The binder covers a patch of helices, strands and loops on a DUF4085 family protein from Myxococcales, a surface that mixes acidic side chains with aromatic and other nonpolar ones. It is an 85-residue minibinder that faces this patch with its first two helices. All structures and binding changes described here come from computation, not from laboratory measurement.

Target sequence: MRYFTRGWANGELTDDAHALVCDAYAARLEQIVFRFPSSMARLHQETSLHDALIESVRWKPSAAELQLRLVAGTSEIGYQTVSLTYRGAMLGRPRIASLRNAANDREACVLYQELDIADDGTFAHRLLFWPNEEVTIEFRELEYDSAPRNDCRVTLGGAFVVEGEEEPA

Starting binder: MLKALLRRMRRSLADYISSGGENGPILVRHIYRDAYRVRKAASGEYAPLLRTVEEALAAVARGDMEEALPLVERAIEELEEIERQ

Structure prediction before any mutation:
Amino acid sequence: MRYFTRGWANGELTDDAHALVCDAYAARLEQIVFRFPSSMARLHQETSLHDALIESVRWKPSAAELQLRLVAGTSEIGYQTVSLTYRGAMLGRPRIASLRNAANDREACVLYQELDIADDGTFAHRLLFWPNEEVTIEFRELEYDSAPRNDCRVTLGGAFVVEGEEEPA
Amino acid sequence: MLKALLRRMRRSLADYISSGGENGPILVRHIYRDAYRVRKAASGEYAPLLRTVEEALAAVARGDMEEALPLVERAIEELEEIERQ
Repeated sequence: MRYFTRGWANGELTDDAHALVCDAYAARLEQIVFRFPSSMARLHQETSLHDALIESVRWKPSAAELQLRLVAGTSEIGYQTVSLTYRGAMLGRPRIASLRNAANDREACVLYQELDIADDGTFAHRLLFWPNEEVTIEFRELEYDSAPRNDCRVTLGGAFVVEGEEEPA
Repeated sequence: MLKALLRRMRRSLADYISSGGENGPILVRHIYRDAYRVRKAASGEYAPLLRTVEEALAAVARGDMEEALPLVERAIEELEEIERQ
């Protein structure tokens, strides 16, 4: 996280410093949002991932593809399945471990996200998880979909799968 | 963990008050989620803290965020006192 750090999220900053971080992120977005592909722009405009639950994560390293499925929303506004497919995805071992820990923790949820463009022009999606994990997902393409759910049931435990690690028996 | 959760509740209340309730339903939802996490994390010696948090939540349920905010601030002070011992 470059803006919404753990310290910021945990209320460790003064009110003024906290607000300045929000302003800085908004100013960064104003500089770069016109460069977002349509799916990334839709994710930015349409979705709050705050308190979203991880339903599944599938990492396909040979295809450089990460699939993330989240349950977002509330009982009051209705629940949505948010499906994210990152293509040309770069996940080193520390990021894979953090994402696996977050996906397999029954207490984990998304708190904050950042969308950015790295210096080399690749896109970045940074996720801060409750209670402890964070990940930066760098990618070339994003597929975004959001669909209503009839329930909020989430399968916990074993939610993170790496292609070729599954054991059928 | 408890201090971070109480500080986040304080932040949500402060944002509610300063915005005149613009994102009120969202902020209230964040407060209830963090309070649930406080209840799960607090035990035994934190019982007075939980009473203060429940009083703050009762104020939130009435829509009185200006009453709730100092109660959460008091809960933070109570936590800090427990941790100094």

Each design is made from the running best and compared with it, and replacements always refer to the binder.

Assuming the binder acquires M1Q, the complex is predicted to be more stable. Met1, in the opening loop, rests against the target's Trp130 and Pro131, while the more polar glutamine touches only Trp130. Farther away, the binder's Arg33 reaches the target's Ala159, and its Lys40 forms a hydrogen bond to the backbone of the target's Pro168. These distant contacts may account for the gain. M1Q is carried forward.

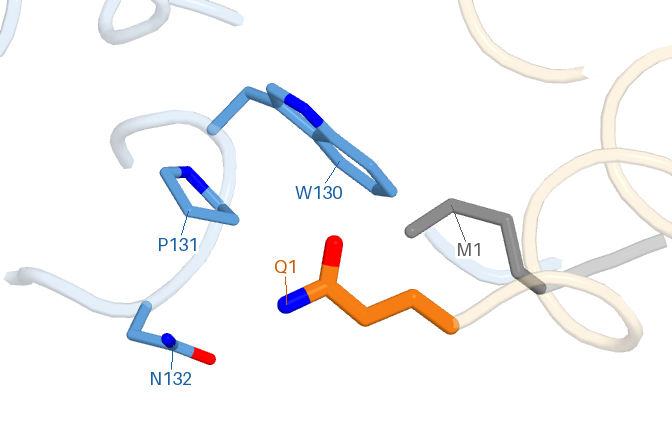
M1Q beside the target's Trp130, Pro131 and Asn132, with the old side chain in gray, the new one in orange and target residues in blue. Here and below, any dashes link polar atoms that lie close in one sampled model; only those that persist from model to model count as bonds in the text.

If the binder takes on A4K and R11F, its predicted engagement with the target is severely impaired. In the first helix, Ala4 sits against the target's Asn10, while Arg11 lies along His18 and forms a salt bridge with Asp15. Lysine adds bulk and phenylalanine cannot pair with an acid. No reliable complex emerges, and either replacement could be responsible.

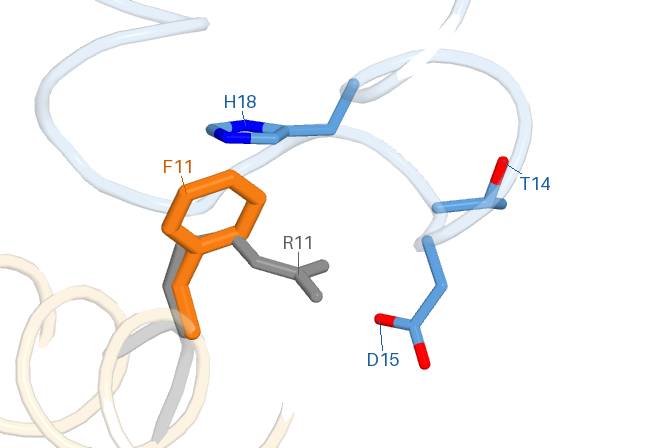
R11F near the target's Thr14, Asp15 and His18, with the variant laid onto the earlier pose.

With R8K and R11A, the modelled association deteriorates sharply. Arg8 ordinarily touches the target's Ala9, Asn10 and Leu111 and donates a hydrogen bond to the Ala9 backbone. Lysine keeps the charge but lacks arginine's broad, flat tip, and alanine at position 11 cannot bridge to Asp15. The binder again has no dependable placement.

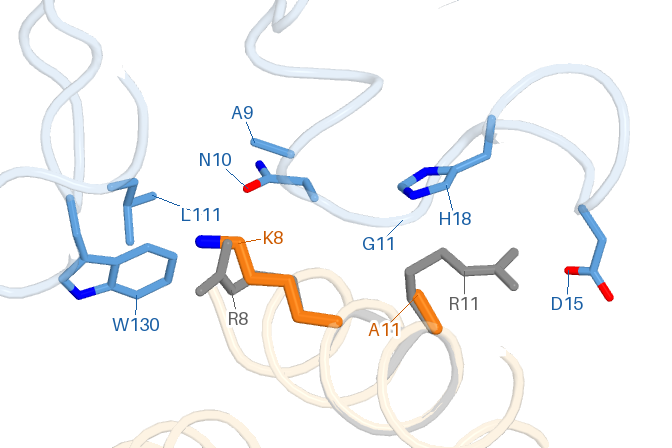
R8K and R11A laid onto the earlier pose, near target residues including Ala9, Asp15, His18 and Leu111.

Assuming the binder acquires R29D and E54D, the complex is expected to be more stable. Arg29, in the second helix, touches the target's Thr74 and pairs with Glu76. Aspartate keeps the Thr74 contact and forms a hydrogen bond to Ser75, although it gives up the salt bridge and lies near the like-charged Asp51. The binder's Pro25 now meets Glu76 and its Arg33 gains Val154 and Phe160, while its Arg8 leaves Ala9 and Asn10. The added packing may outweigh these costs. Position 54, in the third helix, makes no steady target contact, but its contribution cannot be separated. Both replacements join the running best.

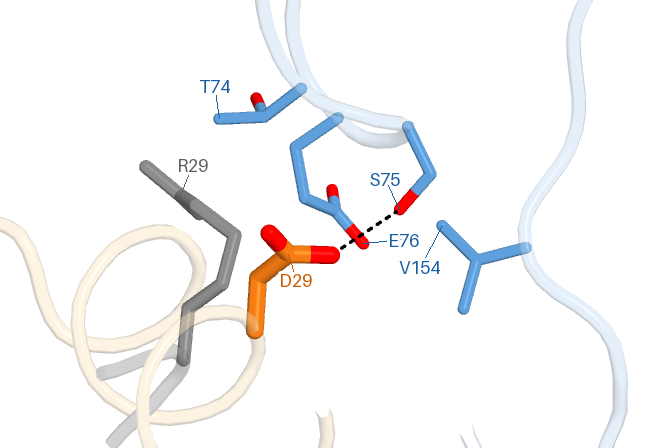
R29D beside the target's Thr74, Ser75, Glu76 and Val154.

If the binder takes on R11E and R33M, its computed engagement is impaired. Glu11 exchanges the target's Asp15 and His18 for a hydrogen bond to Tyr112, and Met33 keeps Phe160 but loses Asp51 and Val154. The whole binder shifts, plausibly because two positive charges have been withdrawn from beside target acids.

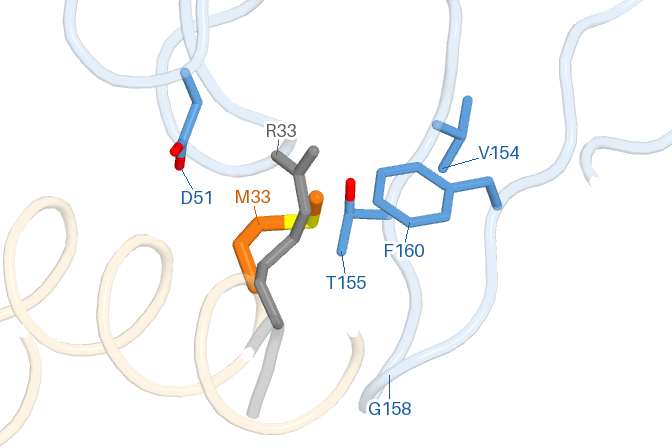
R33M among target residues including Asp51, Val154 and Phe160.

With R11S, the predicted association deteriorates greatly, and no trustworthy pose remains. This replacement isolates position 11. Serine is short and neutral, so the likely cause is loss of the reach and charge that let arginine engage the target's Asp15 and His18.

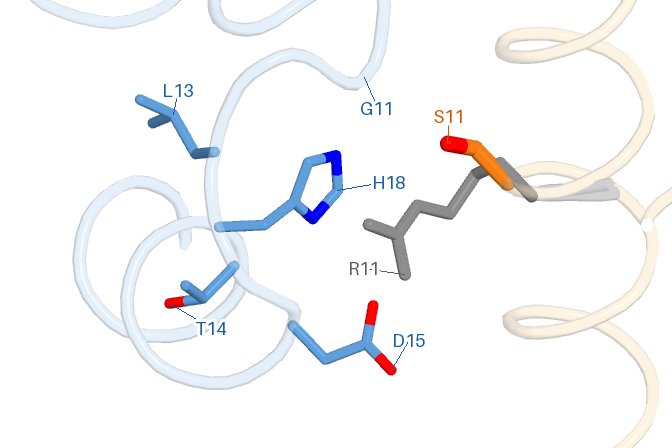
R11S near target residues including Asp15 and His18.

Assuming the binder acquires R7L and R37L, the modelled complex is much less stable. Leu7 touches the target's Gly11 just as arginine does. Leu37, in the second helix, forfeits the salt bridge to Asp51 and only grazes Glu107 and Trp130, and the binder's Arg33 slips off Val154 and Phe160. The contacts point toward position 37, without clearing position 7.

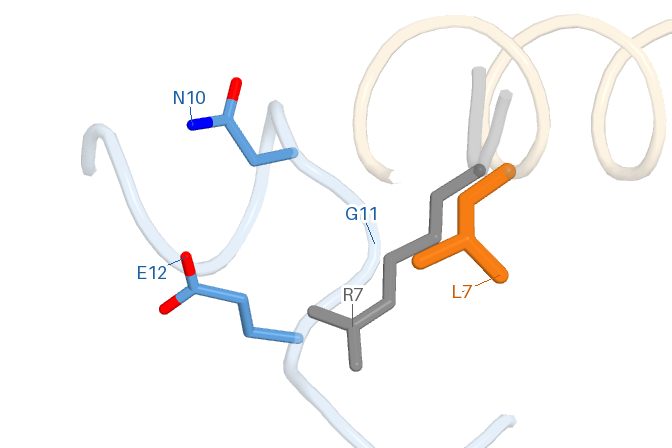
R7L beside the target's Asn10, Gly11 and Glu12.

If the binder takes on L5P and Y36F, its engagement is expected to be badly impaired. Leu5 lies against the target's Trp130, which proline hardly reaches, and the binder's Gln1 and Ala4 lose that ring too. Proline lacks a backbone NH and may distort the first helix. Meanwhile, Tyr36 covers the target's Gly157, Gly158 and Ala159, but phenylalanine, without the hydroxyl, retains only Gly157.

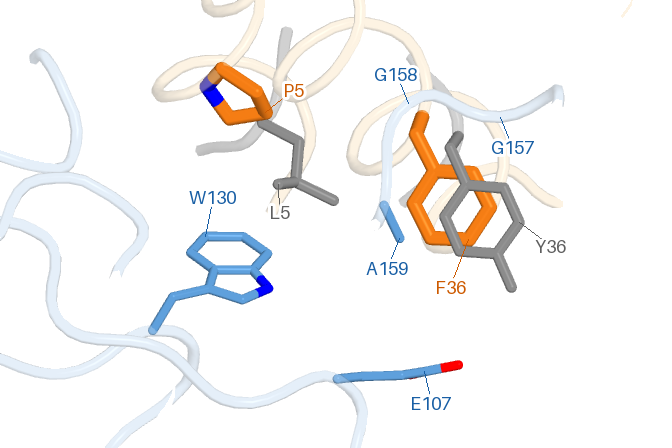
Y36F and L5P with the target's Glu107, Trp130, Gly157, Gly158 and Ala159.

With Q1I and P25Y, the computed association deteriorates steeply. Isoleucine puts a branched, nonpolar group where Gln1 meets the target's Trp130, and tyrosine puts a large ring where Pro25 meets Glu76. Crowding is possible, but without a credible pose the cause stays unresolved.

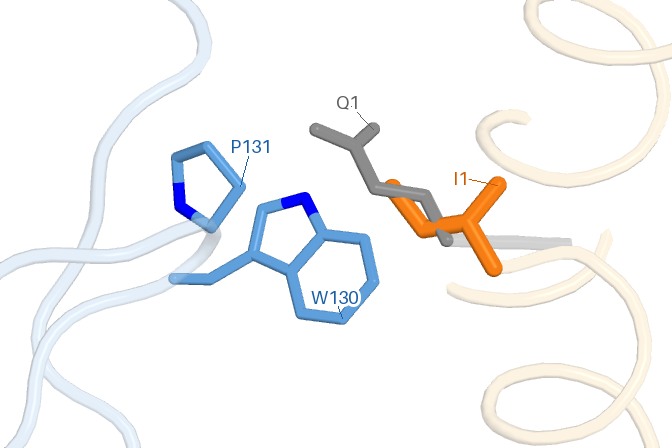
Q1I beside the target's Trp130 and Pro131.

Assuming the binder acquires D29S, the complex is predicted to be less stable. Serine removes the charge near the target's Asp51, but it also loses the hydrogen bond to Ser75 and scarcely meets Thr74. Aspartate's fit against this loop appears to be worth more than relief from repulsion.

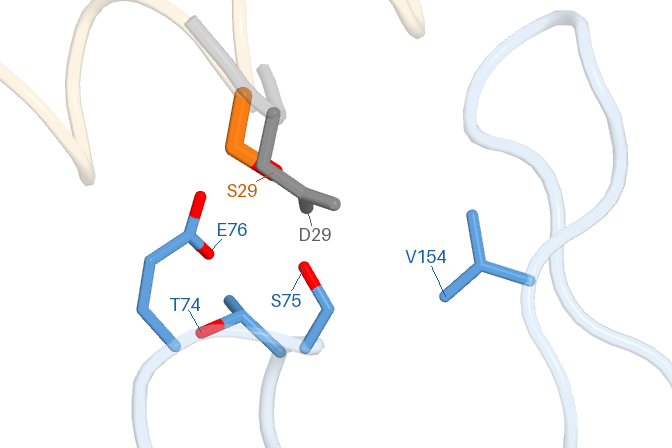
D29S beside the target's Thr74, Ser75, Glu76 and Val154.

If the binder takes on R37K, its modelled engagement is greatly impaired. Lysine still bridges to the target's Asp51 and also touches Cys109 and Trp130. The first helix, however, rearranges its contacts: Ala4 leaves the target's Asn10 and Trp130, and Arg7 takes over the Asp15 salt bridge from Arg11. Charge alone is apparently insufficient, and arginine's geometry may help seat the whole binder.

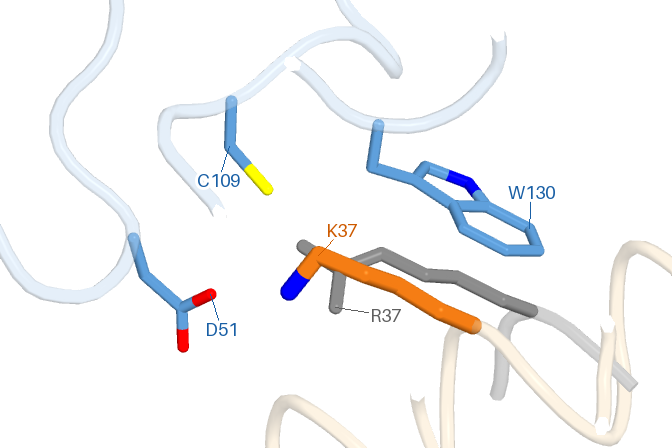
R37K with the target's Asp51, Cys109 and Trp130.

With R8S, the predicted association deteriorates drastically, leaving the binder's position uncertain. In the running best, Arg8 lies against the target's Leu111 and Trp130 without a salt bridge. Its long chain and flat tip probably provide packing that serine cannot supply.

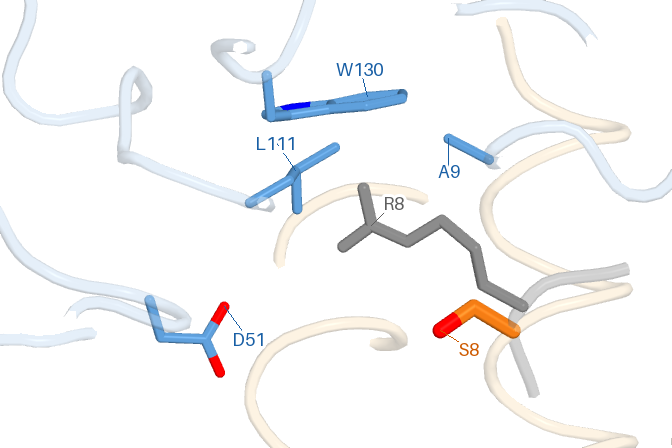
R8S near the target's Ala9, Asp51, Leu111 and Trp130.

Assuming the binder acquires P25R and R37H, the complex is expected to be far less stable. Arg25 touches the target's Glu76, as proline does, but forms no salt bridge. His37, shorter than arginine and mostly neutral, loses Asp51 and merely brushes Glu107 and Trp130. The binder's Tyr36 gains a hydrogen bond to Glu107, which apparently does not compensate.

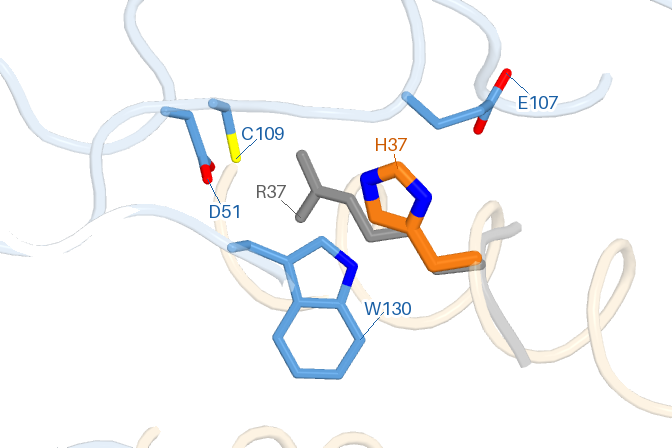
R37H with the target's Asp51, Glu107, Cys109 and Trp130.

If the binder takes on L5A and Y36V, its computed engagement is impaired. Ala5 has little contact with the target's Trp130, Val36 only skims Gly157 and Gly158, and the binder's Arg33 loses Val154 and Phe160. Both smaller side chains cover less surface. The penalty is milder than with L5P and Y36F, perhaps because alanine suits a helix better than proline.

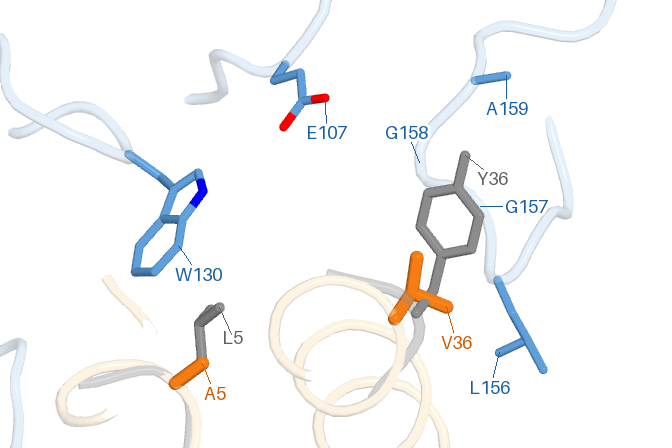
Y36V and L5A with target residues including Trp130, Gly157, Gly158 and Ala159.

With Q1F and R8Y, the modelled association deteriorates severely, and no convincing complex forms. Both replacements put rings at positions that touch the target's Trp130. Aromatic side chains can stack on tryptophan, but these may be too rigid to fit where flexible ones lie.

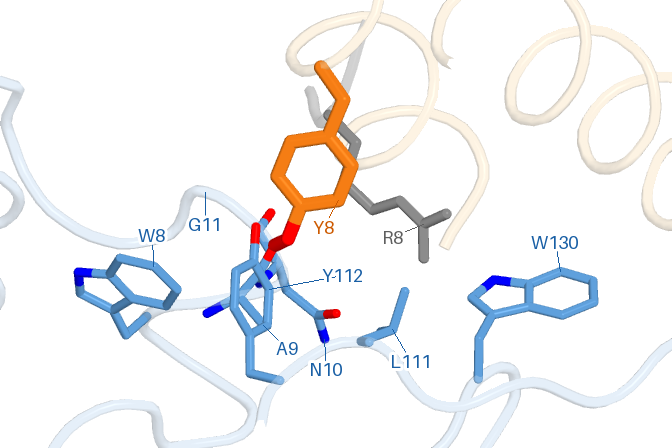
R8Y among target residues including Leu111, Tyr112 and Trp130.

Assuming the binder acquires A14V and S43L, the complex is predicted to be more stable. Neither position 14, in the first helix, nor position 43, in a loop, holds a steady target contact before or after. The larger nonpolar side chains might firm up the binder itself, but the contacts do not explain the gain. Both are kept.

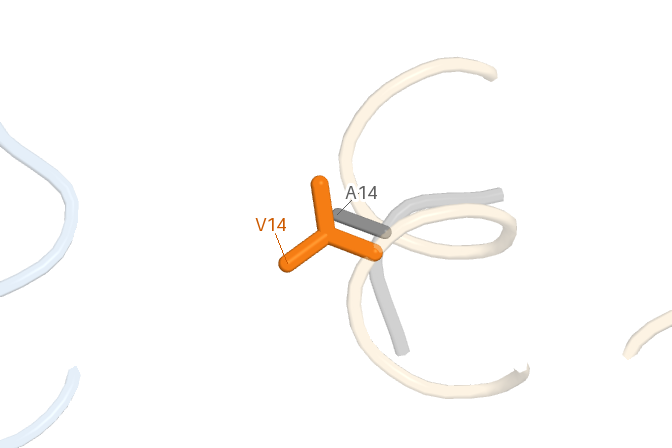
A14V, with no target residue close enough to be drawn.

The best design overall thus carries M1Q, A14V, R29D, S43L and E54D. Its predicted binding is far better than that of the starting binder, and its interface is modelled with confidence.

Final binder: QLKALLRRMRRSLVDYISSGGENGPILVDHIYRDAYRVRKAALGEYAPLLRTVDEALAAVARGDMEEALPLVERAIEELEEIERQ

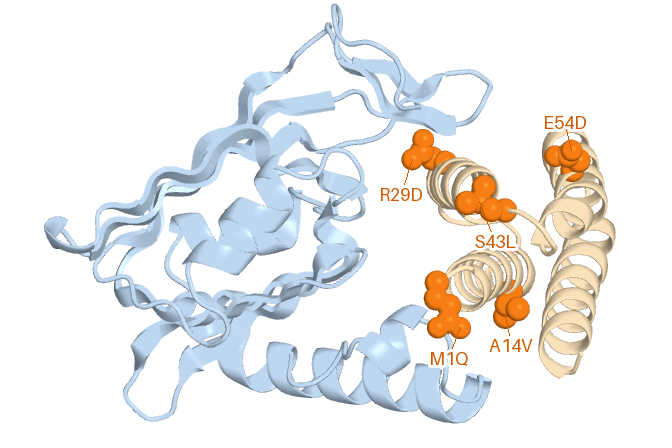
The final complex, with the target in pale blue, the binder in pale orange and side chains that differ from the start as orange spheres.

Against this target, the predictions favor arginine at three binder positions, each tested alone: Arg8 on the target's Leu111 and Trp130, Arg11 on Asp15 and His18, and Arg37 on Asp51. They also prefer glutamine to methionine at position 1, and aspartate to serine at position 29, beside the target's Thr74. Paired replacements give weaker support for a nonpolar Leu5 on Trp130, a long Arg33 across Asp51, Val154 and Phe160, and a broad Tyr36 over Gly157 to Ala159. The binder's Arg10 and Lys40 add salt bridges to the target's Asp15 and Glu107, but remain untested. The modelled results argue against shortening or neutralizing the three key arginines, against treating lysine as their equivalent and, more tentatively, against proline or new aromatic rings in the first helix.